# Design review: a minibinder for RecX

The target is the regulatory protein RecX from Bacteroidota, possibly a single domain of it.

Target sequence: MKTERAYSIEEAKRKLEGYCAYQDRCHKEVVAKLREMRMIPEAIDQIVVHLIQENFLNEERFAQSFARGKFSIKKWGRNRIVSELKQRNISKYNIATALKEIDPEDYLKTLDALAEKRLAQITERNPQKRKKKLADYLLYRGWESHLVYEKLKELVP

Starting binder sequence: MVEEYIEIFEEALENEDLLNEAEDEAEDLVYELKDEAEDEDPEILAKLVDVLNSEDSIEKFVELMKDHPDEIERLLEKLQ

The predicted pose of the binder on its target:
């Protein structure tokens, strides 16, 4: 963008409609985008209300899409999905709804596959160091510690 | 290889539609570099851990690559 003039409220509405239509956005992202565009707080409130009323902005839908995508594509565990949604100021109720998008059987199967794949990539030969590398990786991706340590006992006895 | 990653991540910083995927890709790469650095380079290890704990991780990773290109290149080559 090469223009230096401020956005009108109507220009900002159209831009944010496109921003939200490209992918689901949370309230925090929308406000941050509008601040980057140098909109004043009253204008931001008006635009956010518009986006909500026209269903461009829906935090339940955002949370559900986020959980599905991060689990299915990036193989994140629930702890990390929850942490990332909390950082985006998503309510505990919308977080709970989002976690229901993850099938419990698929969750455990994904952990199994991820752990086995990661273990095959670890070149370390010392069993205790291999356990630590695998545990640190799975915990960092947000898998629950009780699941991680049970998997370690199965794969690195 | 370092120069290519710098270009990729700088482009993502300028294009919000690319930023989410770029953040995930940068995180995966930084984690692999951290894993390689654990027994070899404590100074770079500390910087990689700082990147992983940061909210502006892409910016910090780009700065790290620009400040320590030879060290990062060595780690990247080990991943190949």
């Amino acid at each position: 963008m090469k223009t230096e003039r401020a956005y009108s409220i109507e220009e900002a509405k159209r831009k944010l409609e496109g921003y939200c239509a490209y992918q689901d956005r949370c309230h925090k992202e929308v406000v941050a985008k509008l601040r980057e565009m140098r909109m004043i707080p009253e204008a931001i409130d008006q635009i956010v209300v518009h986006l909500i009323q026209e269903n461009f902005l829906n935090e339940e839908r955002f949370a559900q899409s986020f959980a599905r995508g991060k689990f299915s594509i990036k193989k994140w565990g629930r702890n990390r999905i929850v942490s990332e949604l909390k950082q985006r100021n998503i309510s505990k109720y919308n977080i709970a709804t989002a976690l229901k998008e993850i099938d419990p059987e698929d969750y455990l199967k994904t952990l199994d596959a991820l752990a086995e794949k990661r273990l095959a990539q670890i070149t370390e030969r010392n069993p205790q160091k291999r356990k630590k590398k695998l545990a640190d990786y799975l915990l960092y991706r947000g898998w629950e510690s009780h699941l991680v340590y049970e998997k370690l006992k199965e794969l690195v006895p | 290889m370092v120069e290519e990653y710098i270009e990729i991540f700088e482009e993502a910083l300028e294009n919000e539609d690319l930023l989410n995927e770029a953040e995930d890709e940068a995180e995966d790469l930084v984690y692999e570099l951290k894993d390689e650095a654990e027994d070899e380079d404590p100074e770079i290890l500390a910087k990689l851990v700082d990147v992983l704990n940061s909210e502006d991780s892409i910016e910090k990773f780009v700065e790290l690559m620009k400040d320590h290109p030879d060290e990062i290149e060595r780690l990247l080559e080990k991943l190949q």

All structures and binding effects described here come from computation, and none has been measured.

## 1. Y31F/D35Q

The predicted effect of Y31F/D35Q is stronger binding than the starting design's. Both positions lie on binder helix 2. F31 gives up the tyrosine's hydrogen bonds to the backbone of target D136 and Y137, but rests against both residues and Y140. Q35 replaces salt bridges to target R118 and K133 with hydrogen bonds to R118 and the K133 backbone, and packs against K133.

Elsewhere, binder N20 gains a hydrogen bond to target E29, while binder E27 loses its hold on target Y140. Neither mutation can be credited alone. The variant becomes the incumbent, the design on which the next is built.

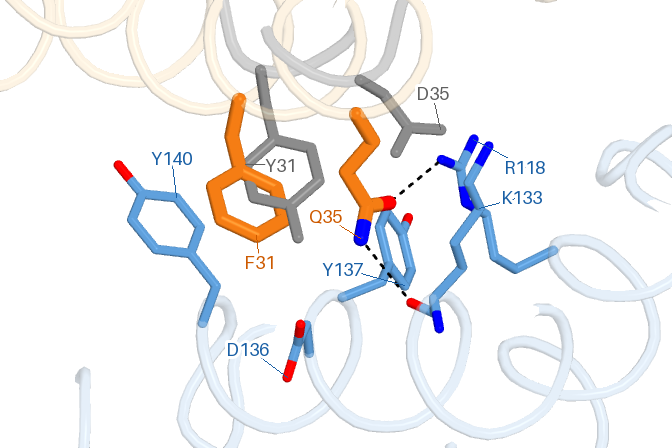
Y31F/D35Q with target R118, K133, D136, Y137 and Y140, showing old side chains in gray, new ones in orange and target residues in blue. Throughout, dashed lines are the polar contacts of just the one model drawn; some don't hold up in repeat predictions, and the text doesn't count them.

## 2. D28K/E32K

The D28K/E32K variant's computed affinity is far lower than the incumbent's. On helix 2, D28 had hydrogen-bonded to target W76 and formed salt bridges with R80 and R141, while binder E32 lay against target Y137. The variant cannot be placed reliably, plausibly because this basic patch repels the lysines. The incumbent stays.

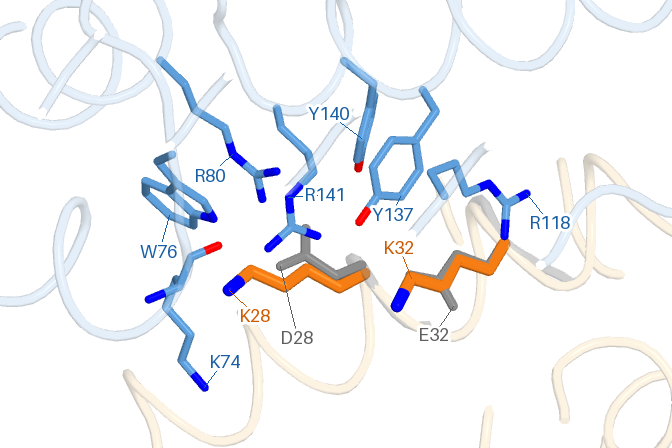
D28K/E32K laid onto the incumbent's pose, near target W76, R80, Y137 and R141.

## 3. F31L

Predicted affinity for F31L is severely compromised. The phenylalanine ring had covered target D136, Y137 and Y140, and with leucine no dependable complex emerges. Hydrophobicity alone seems insufficient here, suggesting that the target's tyrosines need a broad aromatic partner. F31 is retained.

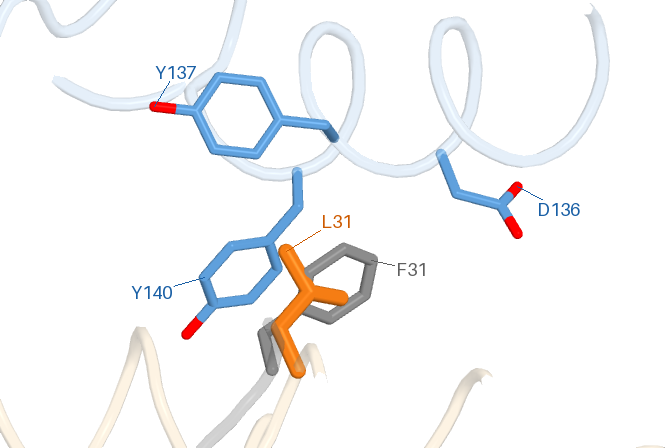
F31L beside target D136, Y137 and Y140.

## 4. E27M

The E27M variant's modelled binding roughly parallels the incumbent's. On helix 2, E27 forms a salt bridge with target R80 but also sits near the acidic target E84. Methionine has neither interaction and only grazes target Y140. Losing an attraction and a repulsion together may cancel out. The mutation is not kept.

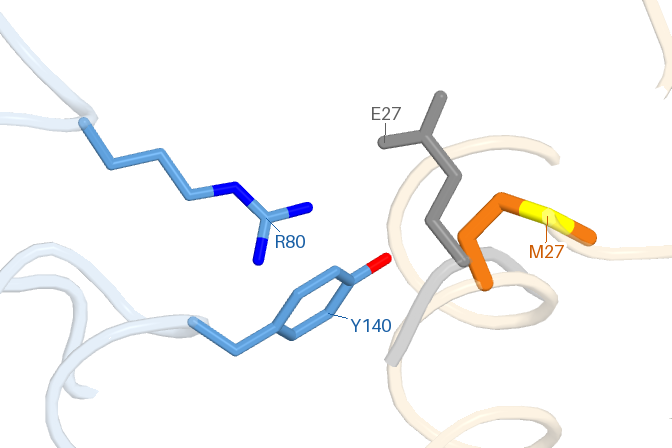
E27M with target R80 and Y140.

## 5. D17E

The expected effect of D17E is that binding gets neither appreciably stronger nor weaker. D17, on helix 2, packs against target Y22 and pairs with R25, whereas the longer glutamate only brushes them. That salt bridge apparently contributes little overall. The incumbent stands.

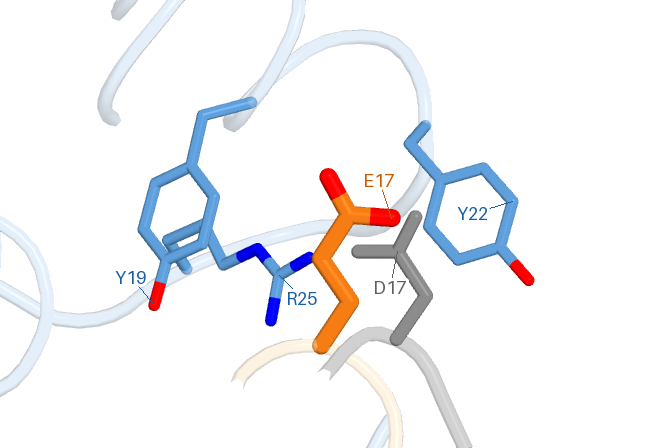
D17E near target Y19, Y22 and R25.

## 6. D17N

Compared with the incumbent, the D17N variant has a higher predicted affinity. Asparagine preserves the packing against target Y22 and meets R25 with a hydrogen bond in place of the salt bridge. A neutral side chain of the same size may keep the fit while costing less to remove from water. D17N is carried forward.

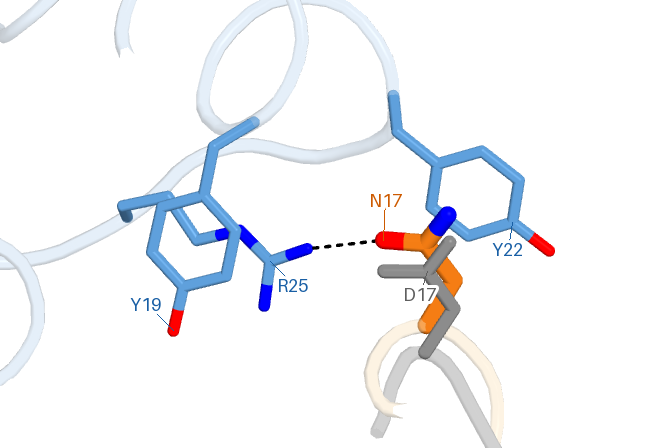
D17N near target Y19, Y22 and R25.

## 7. F31E/E32K

Computed affinity for F31E/E32K is heavily compromised. The binder adopts a different pose, in which E31 only skims target Q23 and K32 finds no lasting partner. The ring's packing against target D136, Y137 and Y140 is gone, as are the contacts of binder E32 with target Y137 and R141. The loss fits the sensitivity seen with F31L, though either mutation could contribute. Neither is kept.

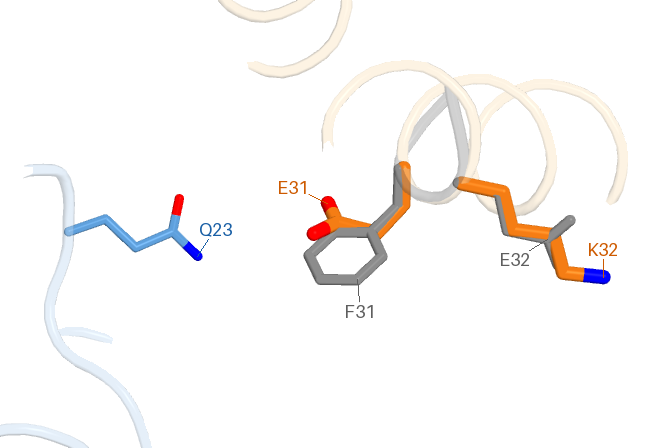
F31E/E32K near target Q23, with the old binder laid onto the new pose.

## 8. E27Q

The E27Q variant is predicted to outperform the incumbent in binding. Glutamine trades the salt bridge to target R80 for a hydrogen bond and removes the negative charge beside target E84. Methionine also removed that charge but left R80 unengaged, so the benefit probably comes from relieving repulsion while keeping a polar contact. E27Q joins the incumbent.

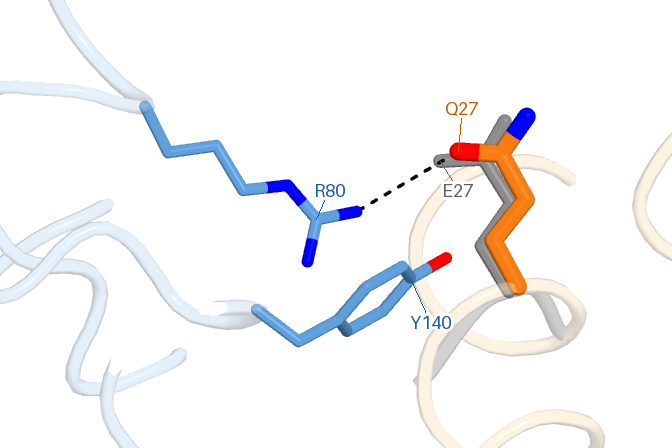
E27Q with target R80 and Y140.

## 9. F31E/Q35D

The modelled effect of F31E/Q35D is that binding gets much weaker. No trustworthy pose is found. The variant replaces the ring with an acid where the incumbent meets target D136, and removes the glutamine that bonded to target R118 and K133. Added negative charge evidently cannot stand in for those contacts, despite the basic residues nearby. The incumbent is unchanged.

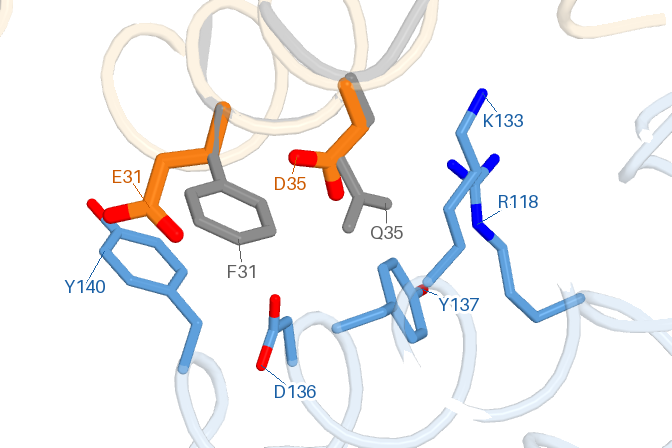
F31E/Q35D laid onto the incumbent's pose, with target R118, K133, D136, Y137 and Y140.

## 10. E16D

The E16D variant's predicted affinity is about the same as the incumbent's. The shorter acid on helix 2 keeps the salt bridge to target K33 and remains close to the like charge of target E36. It loses packing against target Y19 and K33, which seems to matter little. E16 stays.

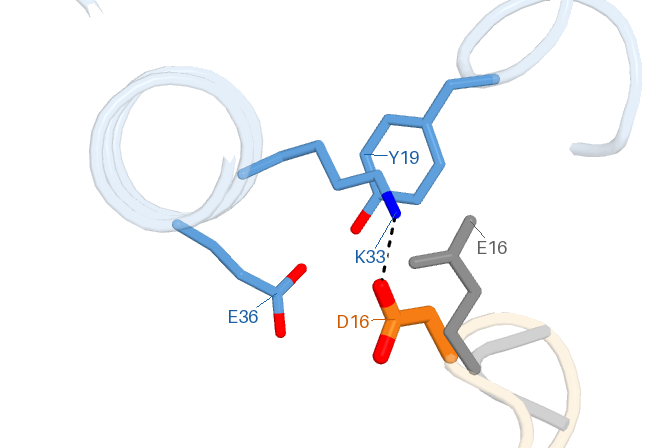
E16D beside target Y19, K33 and E36.

## 11. Q35R/L52V

Expected affinity for Q35R/L52V is sharply reduced. The variant has no reliable placement. Q35 had hydrogen-bonded to target R118 and K133, while L52, on binder helix 3, made only glancing contact with target Y140. An arginine between two positive residues is the likelier culprit, although L52V could also disturb the binder's fold. Both are dropped.

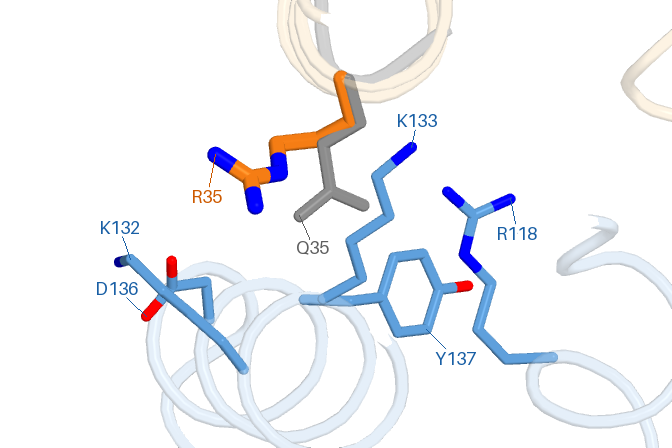
Q35R laid onto the incumbent's pose, among target R118, K132, K133, D136 and Y137.

## 12. D28M/L79F

In computed binding, the D28M/L79F variant falls far short of the incumbent. Its position on the target is uncertain. Methionine cannot reproduce the salt bridges from binder D28 to target R80 and R141, which may explain the loss. However, L79 on binder helix 5 had a hydrogen bond from its backbone to target Q121, and a bulkier residue there could share the blame. The incumbent remains.

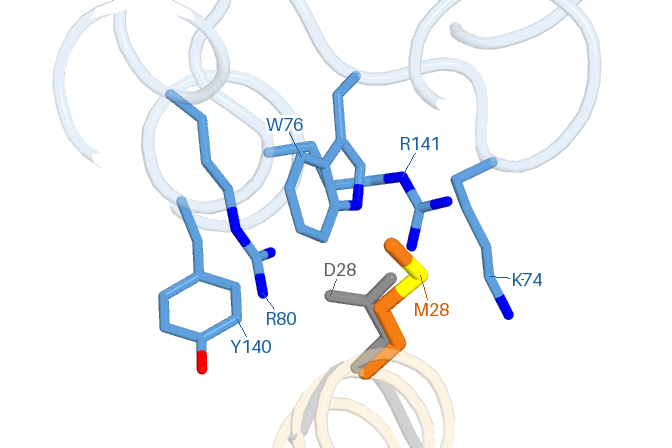
D28M laid onto the incumbent's pose, near target W76, R80 and R141.

## 13. N20D/F31A

The predicted effect of N20D/F31A is far weaker binding. No convincing complex forms. On helix 2, N20D puts an acid where asparagine had hydrogen-bonded to target E29, and F31A strips away the aromatic ring. Given F31L, losing the ring could be enough, so the cost of N20D is unknown. Neither is adopted.

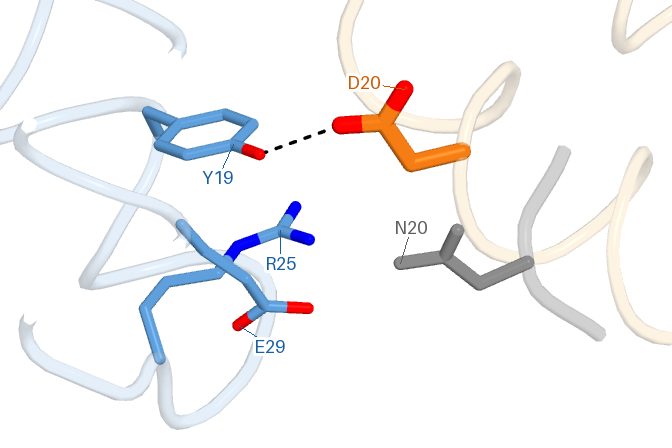
N20D with target Y19, R25 and E29.

## 14. D28E/E32L

The D28E/E32L variant's modelled affinity is higher than the incumbent's. E28 keeps the salt bridge to target R141, gives up W76 and R80, and gains a hydrogen bond to Y137. L32 loses the glutamate's bridge to target R141 but packs against R118 as well as Y137. Binder D24 also gains packing against target K74.

The pair may divide the work well, with one residue supplying charge and the other nonpolar surface, but their effects are not separated. Both are carried forward.

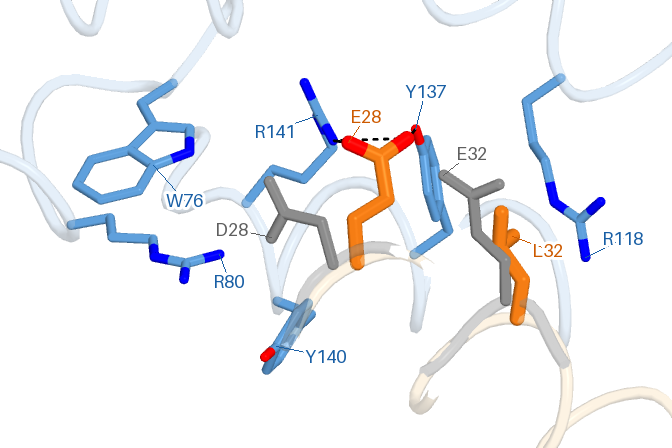
D28E/E32L among target W76, R80, R118, Y137 and R141.

## 15. N20E/V49A

Predicted affinity for N20E/V49A is essentially unaltered. In this incumbent, N20 only brushes target Q23, R25 and E29. Glutamate gains a hydrogen bond to target Q23 and a salt bridge to K70, perhaps offset by its proximity to the acidic E29. Position 49, on binder helix 3, has no persistent target contact with either side chain. The incumbent stands.

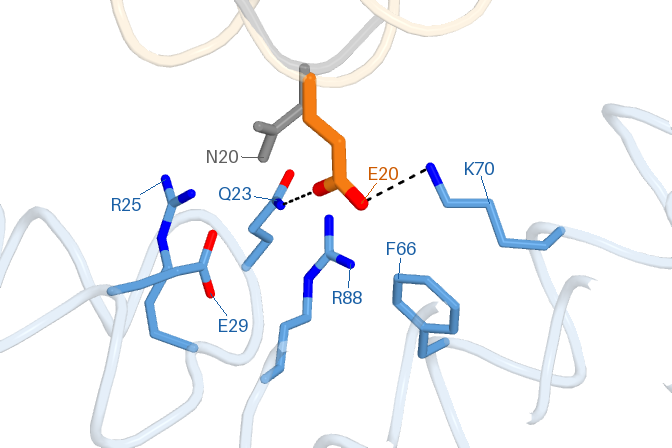
N20E near target Q23, R25, E29 and K70.

## 16. D24L

The D24L variant's computed binding underperforms the incumbent's. On helix 2, leucine still lies against target W76 but loses the aspartate's salt bridge to K70 and packing against K74. Hydrogen bonds from binder Q27 to target R80 and from binder E28 to target Y137 also disappear. Binder E21 picks up target K70, apparently without making up the difference. D24 is retained.

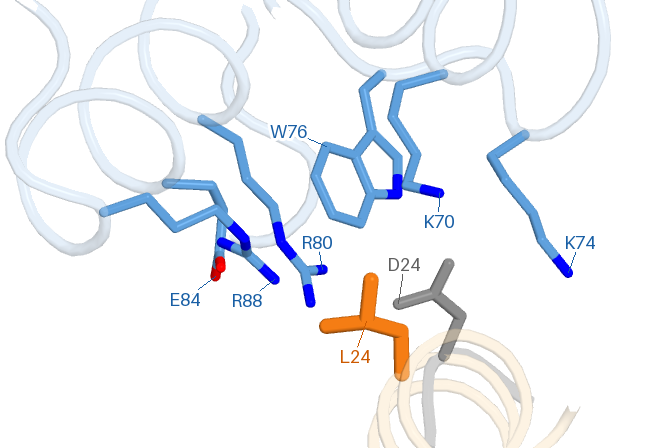
D24L with target K70, K74, W76 and R80.

## 17. L32R

The expected effect of L32R is that binding gets weaker. Leucine's packing against target R118 and Y137 gives way to a positive charge beside R118. Lost packing and repulsion are both plausible causes, and repulsion also fits the two variants containing E32K. L32 stays.

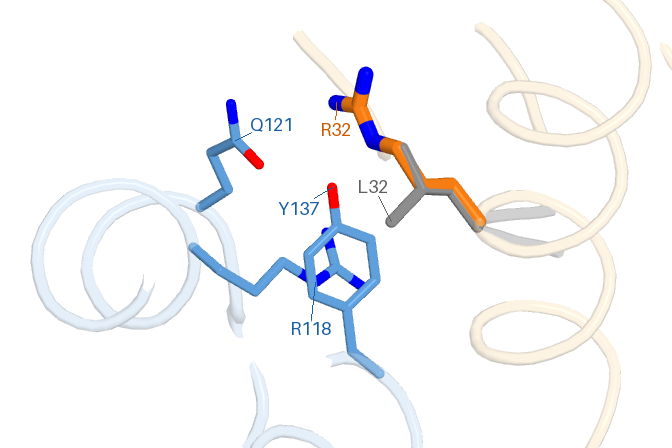
L32R beside target R118, Q121 and Y137.

## 18. Q35T

Against the incumbent, the Q35T variant's predicted affinity is far lower. Threonine scarcely reaches target R118 and K133, and seems too short to reproduce glutamine's hydrogen bonds. Binder D24 and L32 also lose their packing against target K74 and R118, respectively. New salt bridges from binder E36 to target R118 and K133 do not rescue the variant, and Q35 is kept.

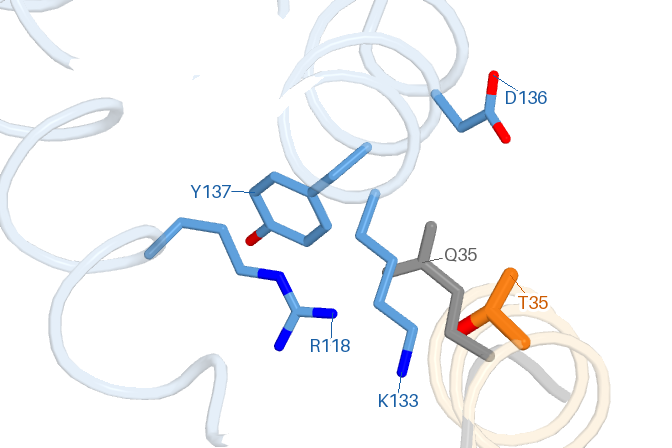
Q35T with target R118, K133, D136 and Y137.

## 19. E36Y

Modelled affinity for E36Y is greatly compromised. Binder E36, on helix 2, only grazes target R118, whereas tyrosine hydrogen-bonds to R118 and the backbone of target Q121. Meanwhile, binder L32 and D24 lose their packing against target R118 and K74. The bulky ring may shift the helix, but the contacts do not explain so large a loss. The mutation is discarded.

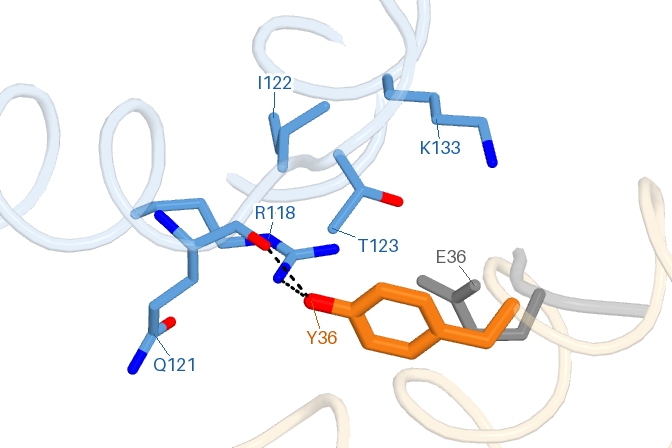
E36Y near target R118, Q121 and K133.

## The final design

The best design overall is variant 14, which carries D17N/E27Q/D28E/Y31F/E32L/D35Q relative to the start. Its predicted binding is far better than the starting design's, and its interface is modelled with confidence.

Final sequence: MVEEYIEIFEEALENENLLNEAEDEAQELVFLLKQEAEDEDPEILAKLVDVLNSEDSIEKFVELMKDHPDEIERLLEKLQ

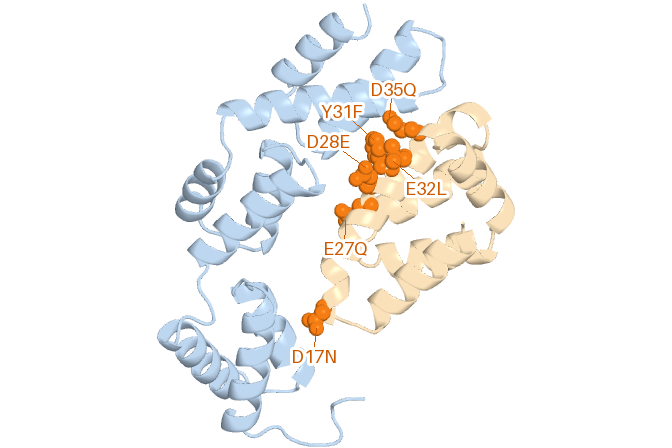
The final complex, with the target in pale blue, the binder in pale orange and side chains that differ from the start as orange spheres.

## What RecX wants from a binder

The predictions favor an interface carried by binder helix 2, with an aromatic ring at position 31 against target D136, Y137 and Y140. Beside it, they favor glutamine at 35, long enough to hydrogen-bond to target R118 and the K133 backbone. Glutamate at 28 and leucine at 32 are favored as a pair, the acid engaging target R141 and Y137 and the leucine covering R118 and Y137.

Although the site is rich in basic residues, the predictions reward acids selectively. Aspartate at binder position 24 suits target K70 and K74, but neutral amides do better at 17, by target Y22 and R25, and at 27, between target R80 and E84. Binder position 16 accepts either acid, and glutamate at 20 shows no advantage in the pair tested.

The predictions argue against losing the ring at 31, putting threonine at 35, leucine at 24 or tyrosine at 36, and placing positive charge at 32. Positive charge at 28 or 35 also looks unfavorable, though that evidence comes only from double mutations.